# Tuning an antibody Fv against a Desulfovibrionaceae amino acid-binding protein

Target sequence: MFDRNVTKVVQDCILDSGIQAKVVAEKINKPYSTLMREINPFDASAKLGAETLLEIMKVTDDIRPLQFMAMEMGYDLDTGTA

Starting Fv: VH: QVQLVQSGAEVKKPGASVKVSCKASGYTFTDYDIHWVRQAPGQGLEYMGWISPNRGITNYAQKFQGRVTMTRDTSISTVYMEVRRLRSDDTAVYYCATGIDNNIVWGQGTLVTVSS VL: DIVMTQSPSSLSASVGDRVTITCRASQNVRNYLHWYQHEPGKAPKLLIYAASKLAGGVTSRFSGSGSGTDFTLTISTLQPEDFATYYCLQDRLSIDTFGGGTKVDIK

Modelled complex:
Amino acid sequence: MFDRNVTKVVQDCILDSGIQAKVVAEKINKPYSTLMREINPFDASAKLGAETLLEIMKVTDDIRPLQFMAMEMGYDLDTGTA
Amino acid sequence: QVQLVQSGAEVKKPGASVKVSCKASGYTFTDYDIHWVRQAPGQGLEYMGWISPNRGITNYAQKFQGRVTMTRDTSISTVYMEVRRLRSDDTAVYYCATGIDNNIVWGQGTLVTVSS
Amino acid sequence: DIVMTQSPSSLSASVGDRVTITCRASQNVRNYLHWYQHEPGKAPKLLIYAASKLAGGVTSRFSGSGSGTDFTLTISTLQPEDFATYYCLQDRLSIDTFGGGTKVDIK
């Protein structure tokens, strides 16, 4: 499709997590069907909100969406240990 | 109307470089990536890489790492794709393309011929 | 980079035939698999996106199926305008890859 977007990264975040997508939806207090539409990169009418994106990263313990956004802005993330 | 217009055909010798331009119009240039694809005579389509015009971020397919450079000039809504150290098997039609809302717009293609 | 293995590389068929083309990915690409029709000298035309969704303006004679690693393009009743080369493309990761193509020739 020649279209890079953060929604694809968020979908991978959920599907790679080892947590069922339905359980992720429950943990973030969002209807499952709504979440699945919002993380579908091919659904132009459903948009993922910034707060939902943050909640997904917290639930899955996966910051790949944040890394994607940083790279698009010309930054690398520094994951300090202390 | 979204449109991508490429520079004209080029003839080069082995070892030279070629730089193909792709001028965008009809949409916000900095909002969408430009992808490059080529087709050698009698061969299939081959993906080369992409550039994000906003900050000039690029990524190249492994085969082209180190030989291909993509740049842009946002003031004229144009991206450039350069292949260095040309070989005869780089002879191909080179296309730029962009994806917008599940639709794809292609440039008209640029024939690059590499012959000794 | 993900390798896409497309088969057959060519086939001969008659108008009215049902044609089936397959692609296999070297790793899971979910539904990030798209089908293109291509005639030499023209830009490729998107037929199917997201494995099974029909692109705008494309006749319903074309259909796509599959997910993960195994995908199929079907032309239900081949028409004269369908003699072309067909490609699958995956775009799951940062770098896209095409299958090797399937040339559909008149028998």

The target is an amino acid-binding protein from Desulfovibrionaceae. Antibody residues are marked HC (heavy chain) or LC (light chain), and unmarked residues belong to the target. Numbering runs sequentially along each chain, without a standard antibody scheme.

The site centers on the target's N-terminal loop, Met1 to Arg4. Initially, Phe2 sits between the antibody's variable domains. The light chain also meets a loop bearing Pro41 and Phe42 and a helix bearing Lys8, Gln11 and Asp12, while CDR-H2 reaches helical Glu72 and Met73.

All structures here are modeled, so every effect on binding is a prediction rather than a measurement. Each variant is built on, and compared with, the best design so far, called the incumbent.

## 1. HC W50E + HC S52H + LC Y32E

This combination is a large predicted loss for binding. In the starting design, HC Trp50 lies against Arg4 and HC Ser52 hydrogen-bonds to Glu72, both from CDR-H2. LC Tyr32, in CDR-L1, rests on Lys8, Pro41 and Phe42 and hydrogen-bonds to Gln11.

The variant cannot be placed reliably on the target, so its contacts are unknown. Replacing broad aromatic rings with carboxylates plausibly removes important packing surface. The starting design stays.

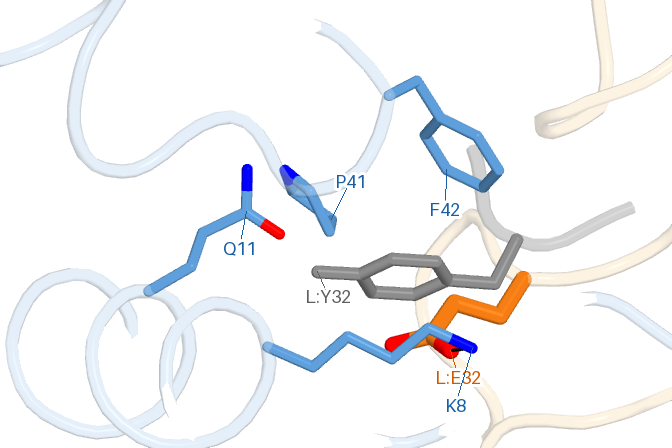
LC Y32E beside Lys8, Gln11, Pro41 and Phe42, with the old side chain gray, the new one orange and target residues blue. The close-ups each come from a single predicted structure, whose polar contacts are dashed; the discussion ignores those that don't recur across predictions.

## 2. HC D33E

The HC D33E variant is predicted to bind more strongly than the incumbent. In CDR-H1, HC Asp33 forms a salt bridge with Arg4 but lies near negatively charged Glu72. Glutamate keeps the bridge, packs against Asp3 and Arg4, and adds backbone-mediated hydrogen bonds with them, although it approaches Asp3's negative charge.

The extra methylene probably lets it fit the N-terminal loop more closely. Elsewhere, LC Tyr36 gains contact with Met1. This variant becomes the incumbent.

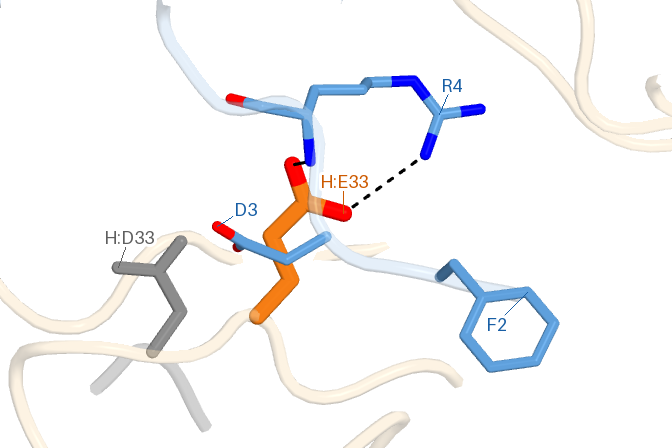
HC D33E with Phe2, Asp3 and Arg4.

## 3. HC N54K + LC R30L + LC D91S

Calculations indicate that these substitutions strongly disfavor complex formation. HC Asn54 hydrogen-bonds to Glu72, whereas lysine finds no lasting partner despite its complementary charge. Leucine at LC 30 preserves contact with Leu15 but gives up arginine's salt bridges to Asp12 and Asp16. In CDR-L3, serine trades LC Asp91's hydrogen bonds to the Met1 and Phe2 backbone for a backbone bond to Lys8.

Polar contacts disappear in several places, so the cost cannot be assigned to one substitution. None is kept.

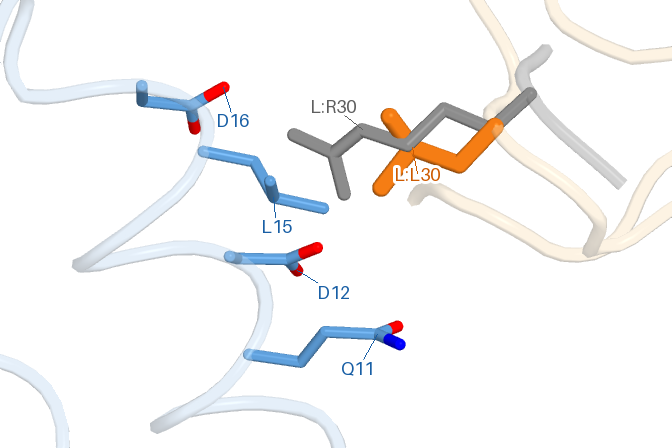
LC R30L with Gln11, Asp12, Leu15 and Asp16.

## 4. LC S94E

The prediction for LC S94E is a binder roughly on par with the incumbent. This CDR-L3 position hydrogen-bonds to Arg4 through its backbone with either side chain, which probably explains the tolerance. Serine stays.

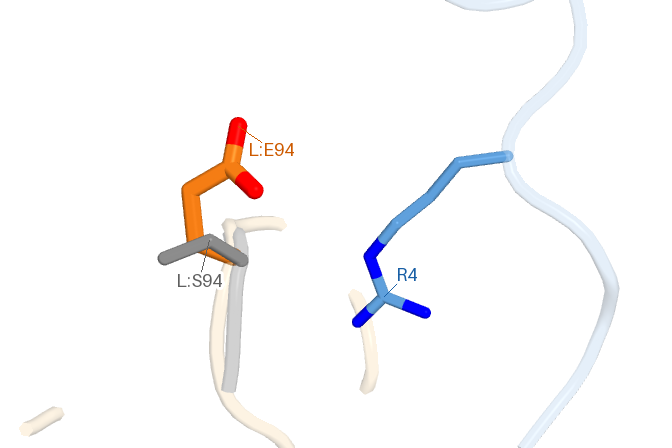
LC S94E beside Arg4.

## 5. HC E33D + HC R55K + HC I57E

Together, these are a large computed loss for binding. Returning HC 33 to aspartate keeps the Arg4 salt bridge but sacrifices packing on Asp3 and Arg4. In CDR-H2, HC Arg55 bonds to the backbone of Glu72 and Met73, a stretch that lysine only grazes. HC Glu57 gains a bridge to Arg4 but sits near the like charge of Glu72.

Undoing variant 2 likely contributes, and repulsion may add to the cost. The incumbent stands.

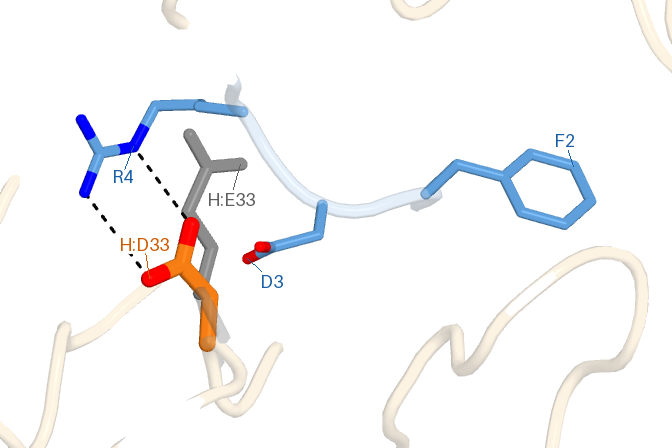
HC E33D with Phe2, Asp3 and Arg4.

## 6. HC I57R

The HC I57R variant is expected to bind about as strongly as the incumbent. Isoleucine only brushes Met71, while arginine forms a salt bridge with Glu72. The cost of desolvating the charges and ordering a long side chain may offset that attraction. The variant is not adopted.

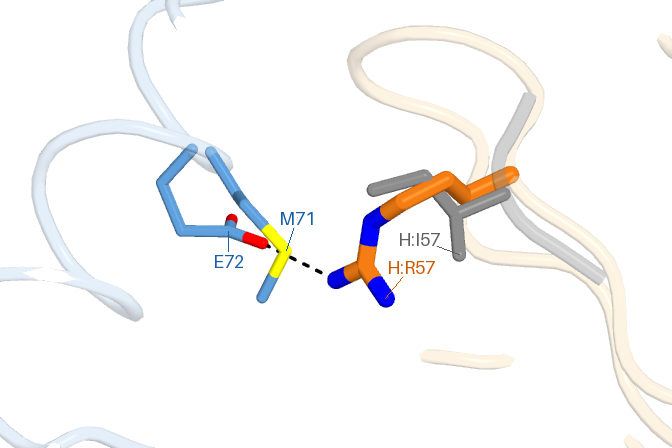
HC I57R with Met71 and Glu72.

## 7. HC I104P + LC H34Y

Modeling indicates that this pair disfavors complex formation. Proline at HC 104, in CDR-H3, still contacts Met1 and Phe2. LC His34 lies against Phe2 and Phe42, whereas the larger tyrosine meets Met1 and Phe42.

The binding pose shifts, and HC Glu33 loses its backbone bond to Asp3 and its bridge to Arg4. Added bulk or a constrained backbone may seat the N-terminus less well. Both substitutions are dropped.

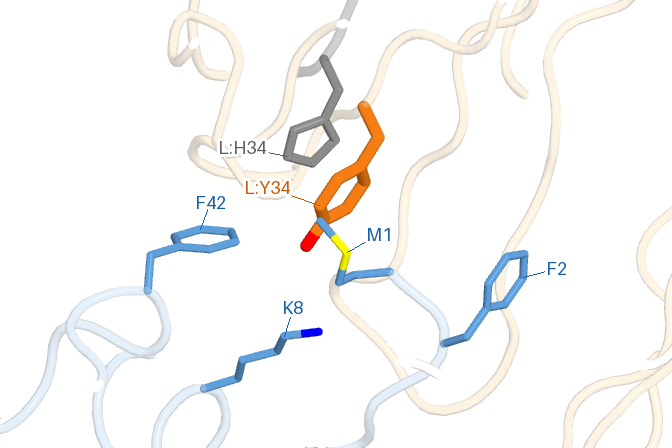
LC H34Y with Met1, Phe2, Lys8 and Phe42.

## 8. HC H35F + LC L93E + LC D96Y

The prediction for this set is a binder far looser than the incumbent. Before substitution, HC His35 and LC Asp96 each pack against Met1 and hydrogen-bond to its backbone. LC Asp96 also pairs with Arg4, which the backbone of LC Leu93 helps hold.

No dependable model of the new complex emerges. One reasonable inference is that large aromatic rings crowd Met1 while removing its polar partners. The incumbent remains.

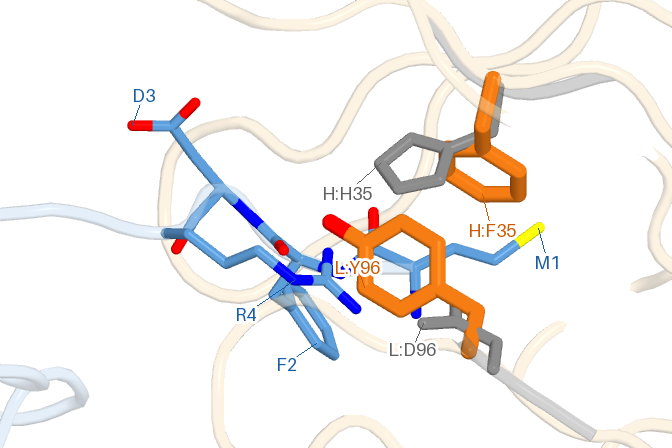
HC H35F + LC D96Y, laid onto the earlier design's pose, with Met1, Phe2, Asp3 and Arg4.

## 9. HC D31E + HC H35Y

This CDR-H1 pair is a large predicted loss for binding. HC 31 hardly reaches Asp3 with either acid. Tyrosine at HC 35 packs against Met1 and Phe2, but bonds to the backbone of Phe2 where histidine bonds to that of Met1. HC Tyr47 loses Met1, and HC Glu33 loses its Arg4 bridge.

Bulk at HC 35 is the likelier cause, consistent with variant 8, although neither variant isolates it. The pair is discarded.

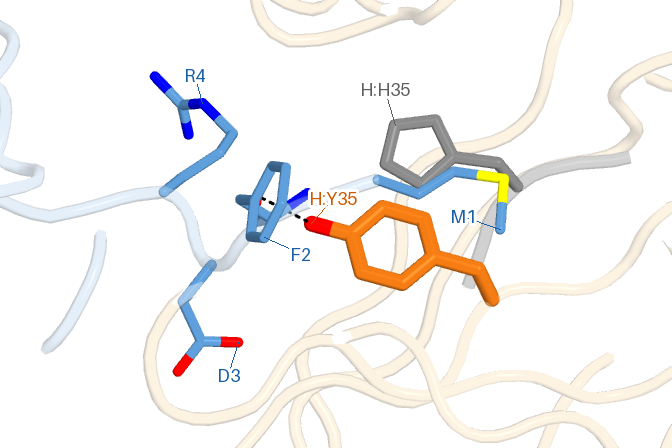
HC H35Y with Met1, Phe2, Asp3 and Arg4.

## 10. HC R55K + HC I57R + LC S94E

This variant is predicted to bind more strongly than the incumbent. HC Lys55 lacks arginine's hydrogen bonds to the target backbone but still lies against Met73 and Gly74. HC Arg57 packs against Met71 and pairs with Glu72, which also gains a hydrogen bond from HC Ser52. LC Glu94 keeps the backbone bond to Arg4.

HC I57R and LC S94E each look neutral alone, and HC R55K is untested alone. The neighboring CDR-H2 changes may cooperate, but the credit belongs to the set, which enters the new incumbent.

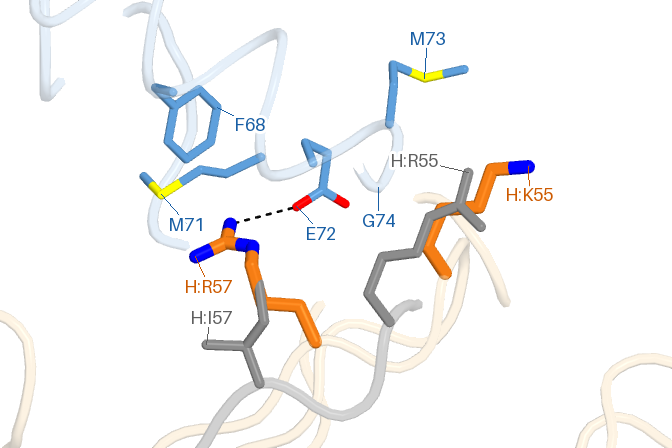
HC R55K + HC I57R with Phe68, Met71, Glu72, Met73 and Gly74.

## 11. HC Y32H + LC R92M

Calculations indicate that this pair favors complex formation. Histidine at HC 32 retains tyrosine's packing on Asp3 and adds a hydrogen bond to it. Methionine at LC 92 keeps the backbone bond to Lys8 but surrenders arginine's salt bridges to Asp12 and Asp16.

Nearby, LC Arg30 trades its Asp16 bridge for a hydrogen bond to Gln11. HC Glu33 also loses its Arg4 bridge, so that pairing appears dispensable. The new hydrogen bonds may help, but the contacts do not fully explain the gain. Both substitutions are carried forward.

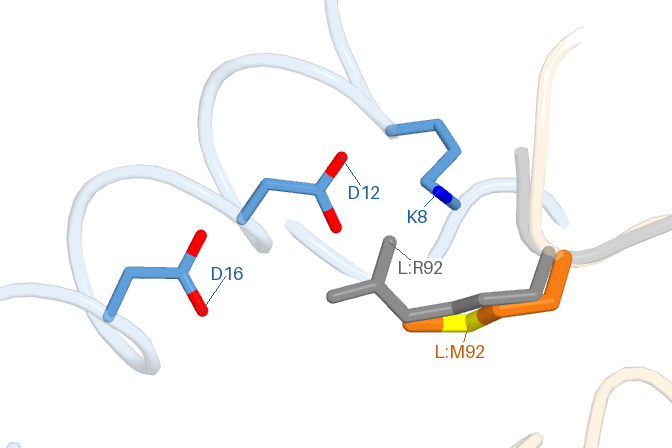
LC R92M with Lys8, Asp12 and Asp16.

## 12. LC Y49F

The prediction for LC Y49F is a binder about level with the incumbent. Either ring at this framework position rests against Phe2 and Phe42, suggesting that the hydroxyl adds little. Tyrosine is retained.

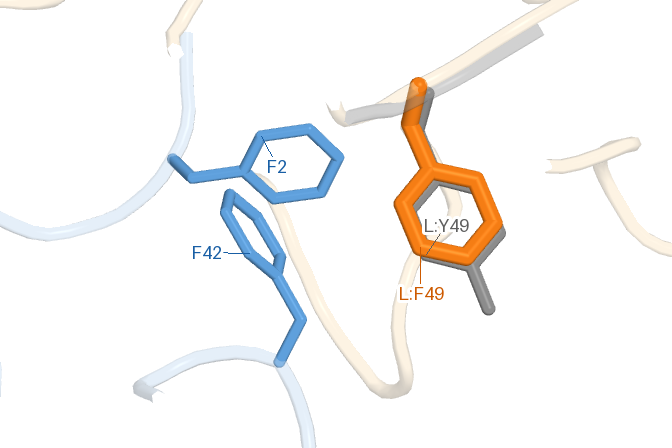
LC Y49F with Phe2 and Phe42.

## 13. LC Y32H

LC Y32H is a computed loss for binding. Histidine preserves the Gln11 hydrogen bond and the packing on Lys8 and Phe42, but no longer reaches Pro41. The smaller, more polar ring probably covers this largely nonpolar patch less well. Tyrosine stays.

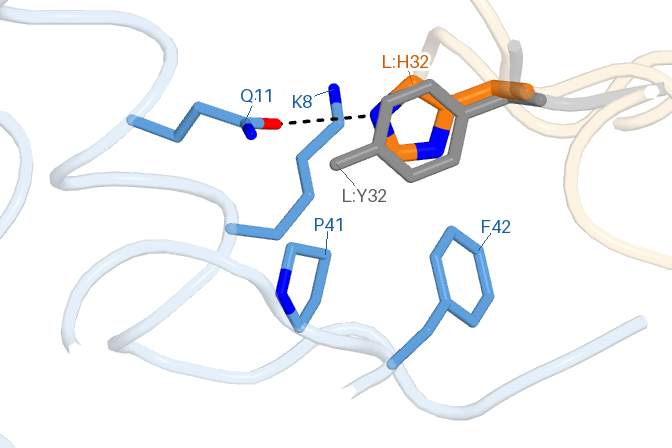
LC Y32H with Lys8, Gln11, Pro41 and Phe42.

## 14. HC R57Y + HC N102I + LC R30F

This variant is expected to bind much less strongly than the incumbent. Tyrosine at HC 57 loses arginine's hold on Met71 and Glu72. In CDR-H3, HC Asn102 packs against Phe42 and bonds to its backbone, whereas isoleucine merely skims Phe2.

The pose changes, and phenylalanine at LC 30 lies against Arg64 and Gln67 instead of arginine's partners Gln11, Asp12 and Leu15. The lost polar contacts may help orient the antibody. None of the substitutions is kept.

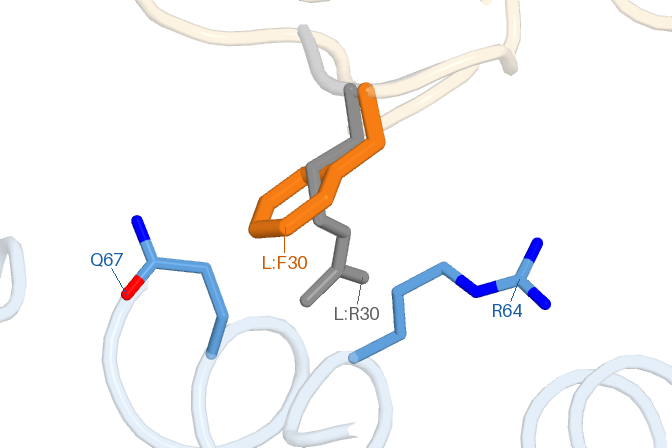
LC R30F with Arg64 and Gln67, showing the old binder laid onto the new pose.

## 15. HC N102V

Modeling indicates that HC N102V disfavors complex formation. Valine's side chain cannot make asparagine's hydrogen bond to the Phe42 backbone, and packing on Phe42 disappears too, leaving only a glancing contact with Phe2. HC Ala97 and LC Asp96 also lose packing on Met1. The amide therefore seems to help seat the wider interface, and asparagine stays.

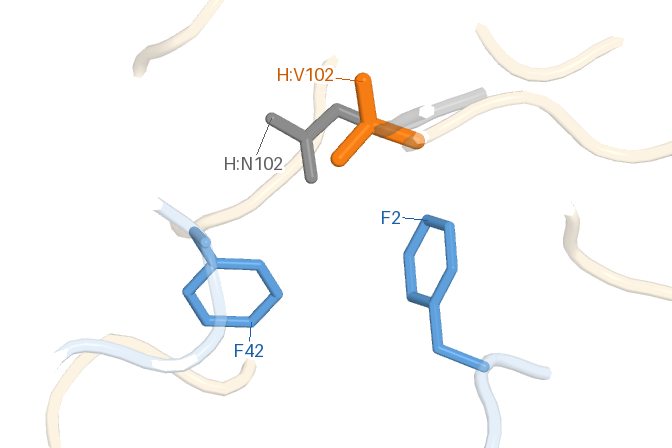
HC N102V with Phe2 and Phe42.

## The final design

Variant 11 is the best overall, with predicted binding far stronger than the start. It carries HC Y32H + HC D33E + HC R55K + HC I57R + LC R92M + LC S94E.

Final Fv: VH: QVQLVQSGAEVKKPGASVKVSCKASGYTFTDHEIHWVRQAPGQGLEYMGWISPNKGRTNYAQKFQGRVTMTRDTSISTVYMEVRRLRSDDTAVYYCATGIDNNIVWGQGTLVTVSS VL: DIVMTQSPSSLSASVGDRVTITCRASQNVRNYLHWYQHEPGKAPKLLIYAASKLAGGVTSRFSGSGSGTDFTLTISTLQPEDFATYYCLQDMLEIDTFGGGTKVDIK

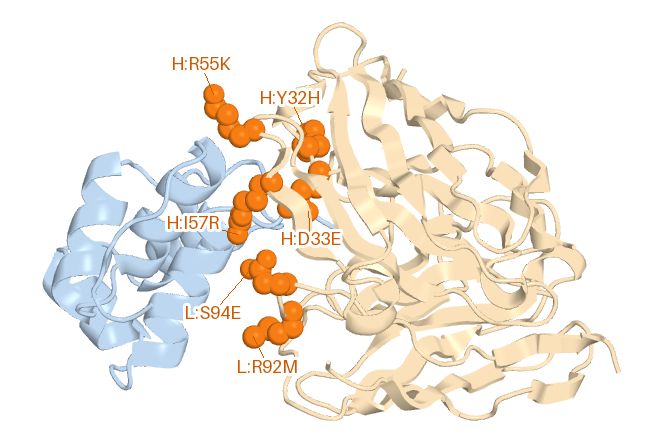
The final complex, with the target pale blue, the binder pale orange and side chains that differ from the start as orange spheres.

## What this target wants from a binder

The predictions favor a close fit around the N-terminus. Met1 ends up against HC Val37, HC Tyr47, HC Trp106 and LC Leu89, with its backbone held by polar HC His35, LC Asp91 and LC Asp96. Along Asp3 and Arg4, glutamate is preferred to aspartate at HC 33.

Around Pro41 and Phe42, the models favor tyrosine's broad ring at LC 32 and asparagine's amide at HC 102, while LC 49 accepts tyrosine or phenylalanine. Basic HC Lys55 and HC Arg57 suit the Glu72 region, and HC His32 suits Asp3, though these gains appear only in combinations.

The predictions argue against larger rings beside Met1 and against hydrophobic replacements for HC Asn102 or, less certainly, LC Arg30. Salt bridges alone are a poor guide here: adding one can leave predicted binding unchanged, and a design can improve while losing several.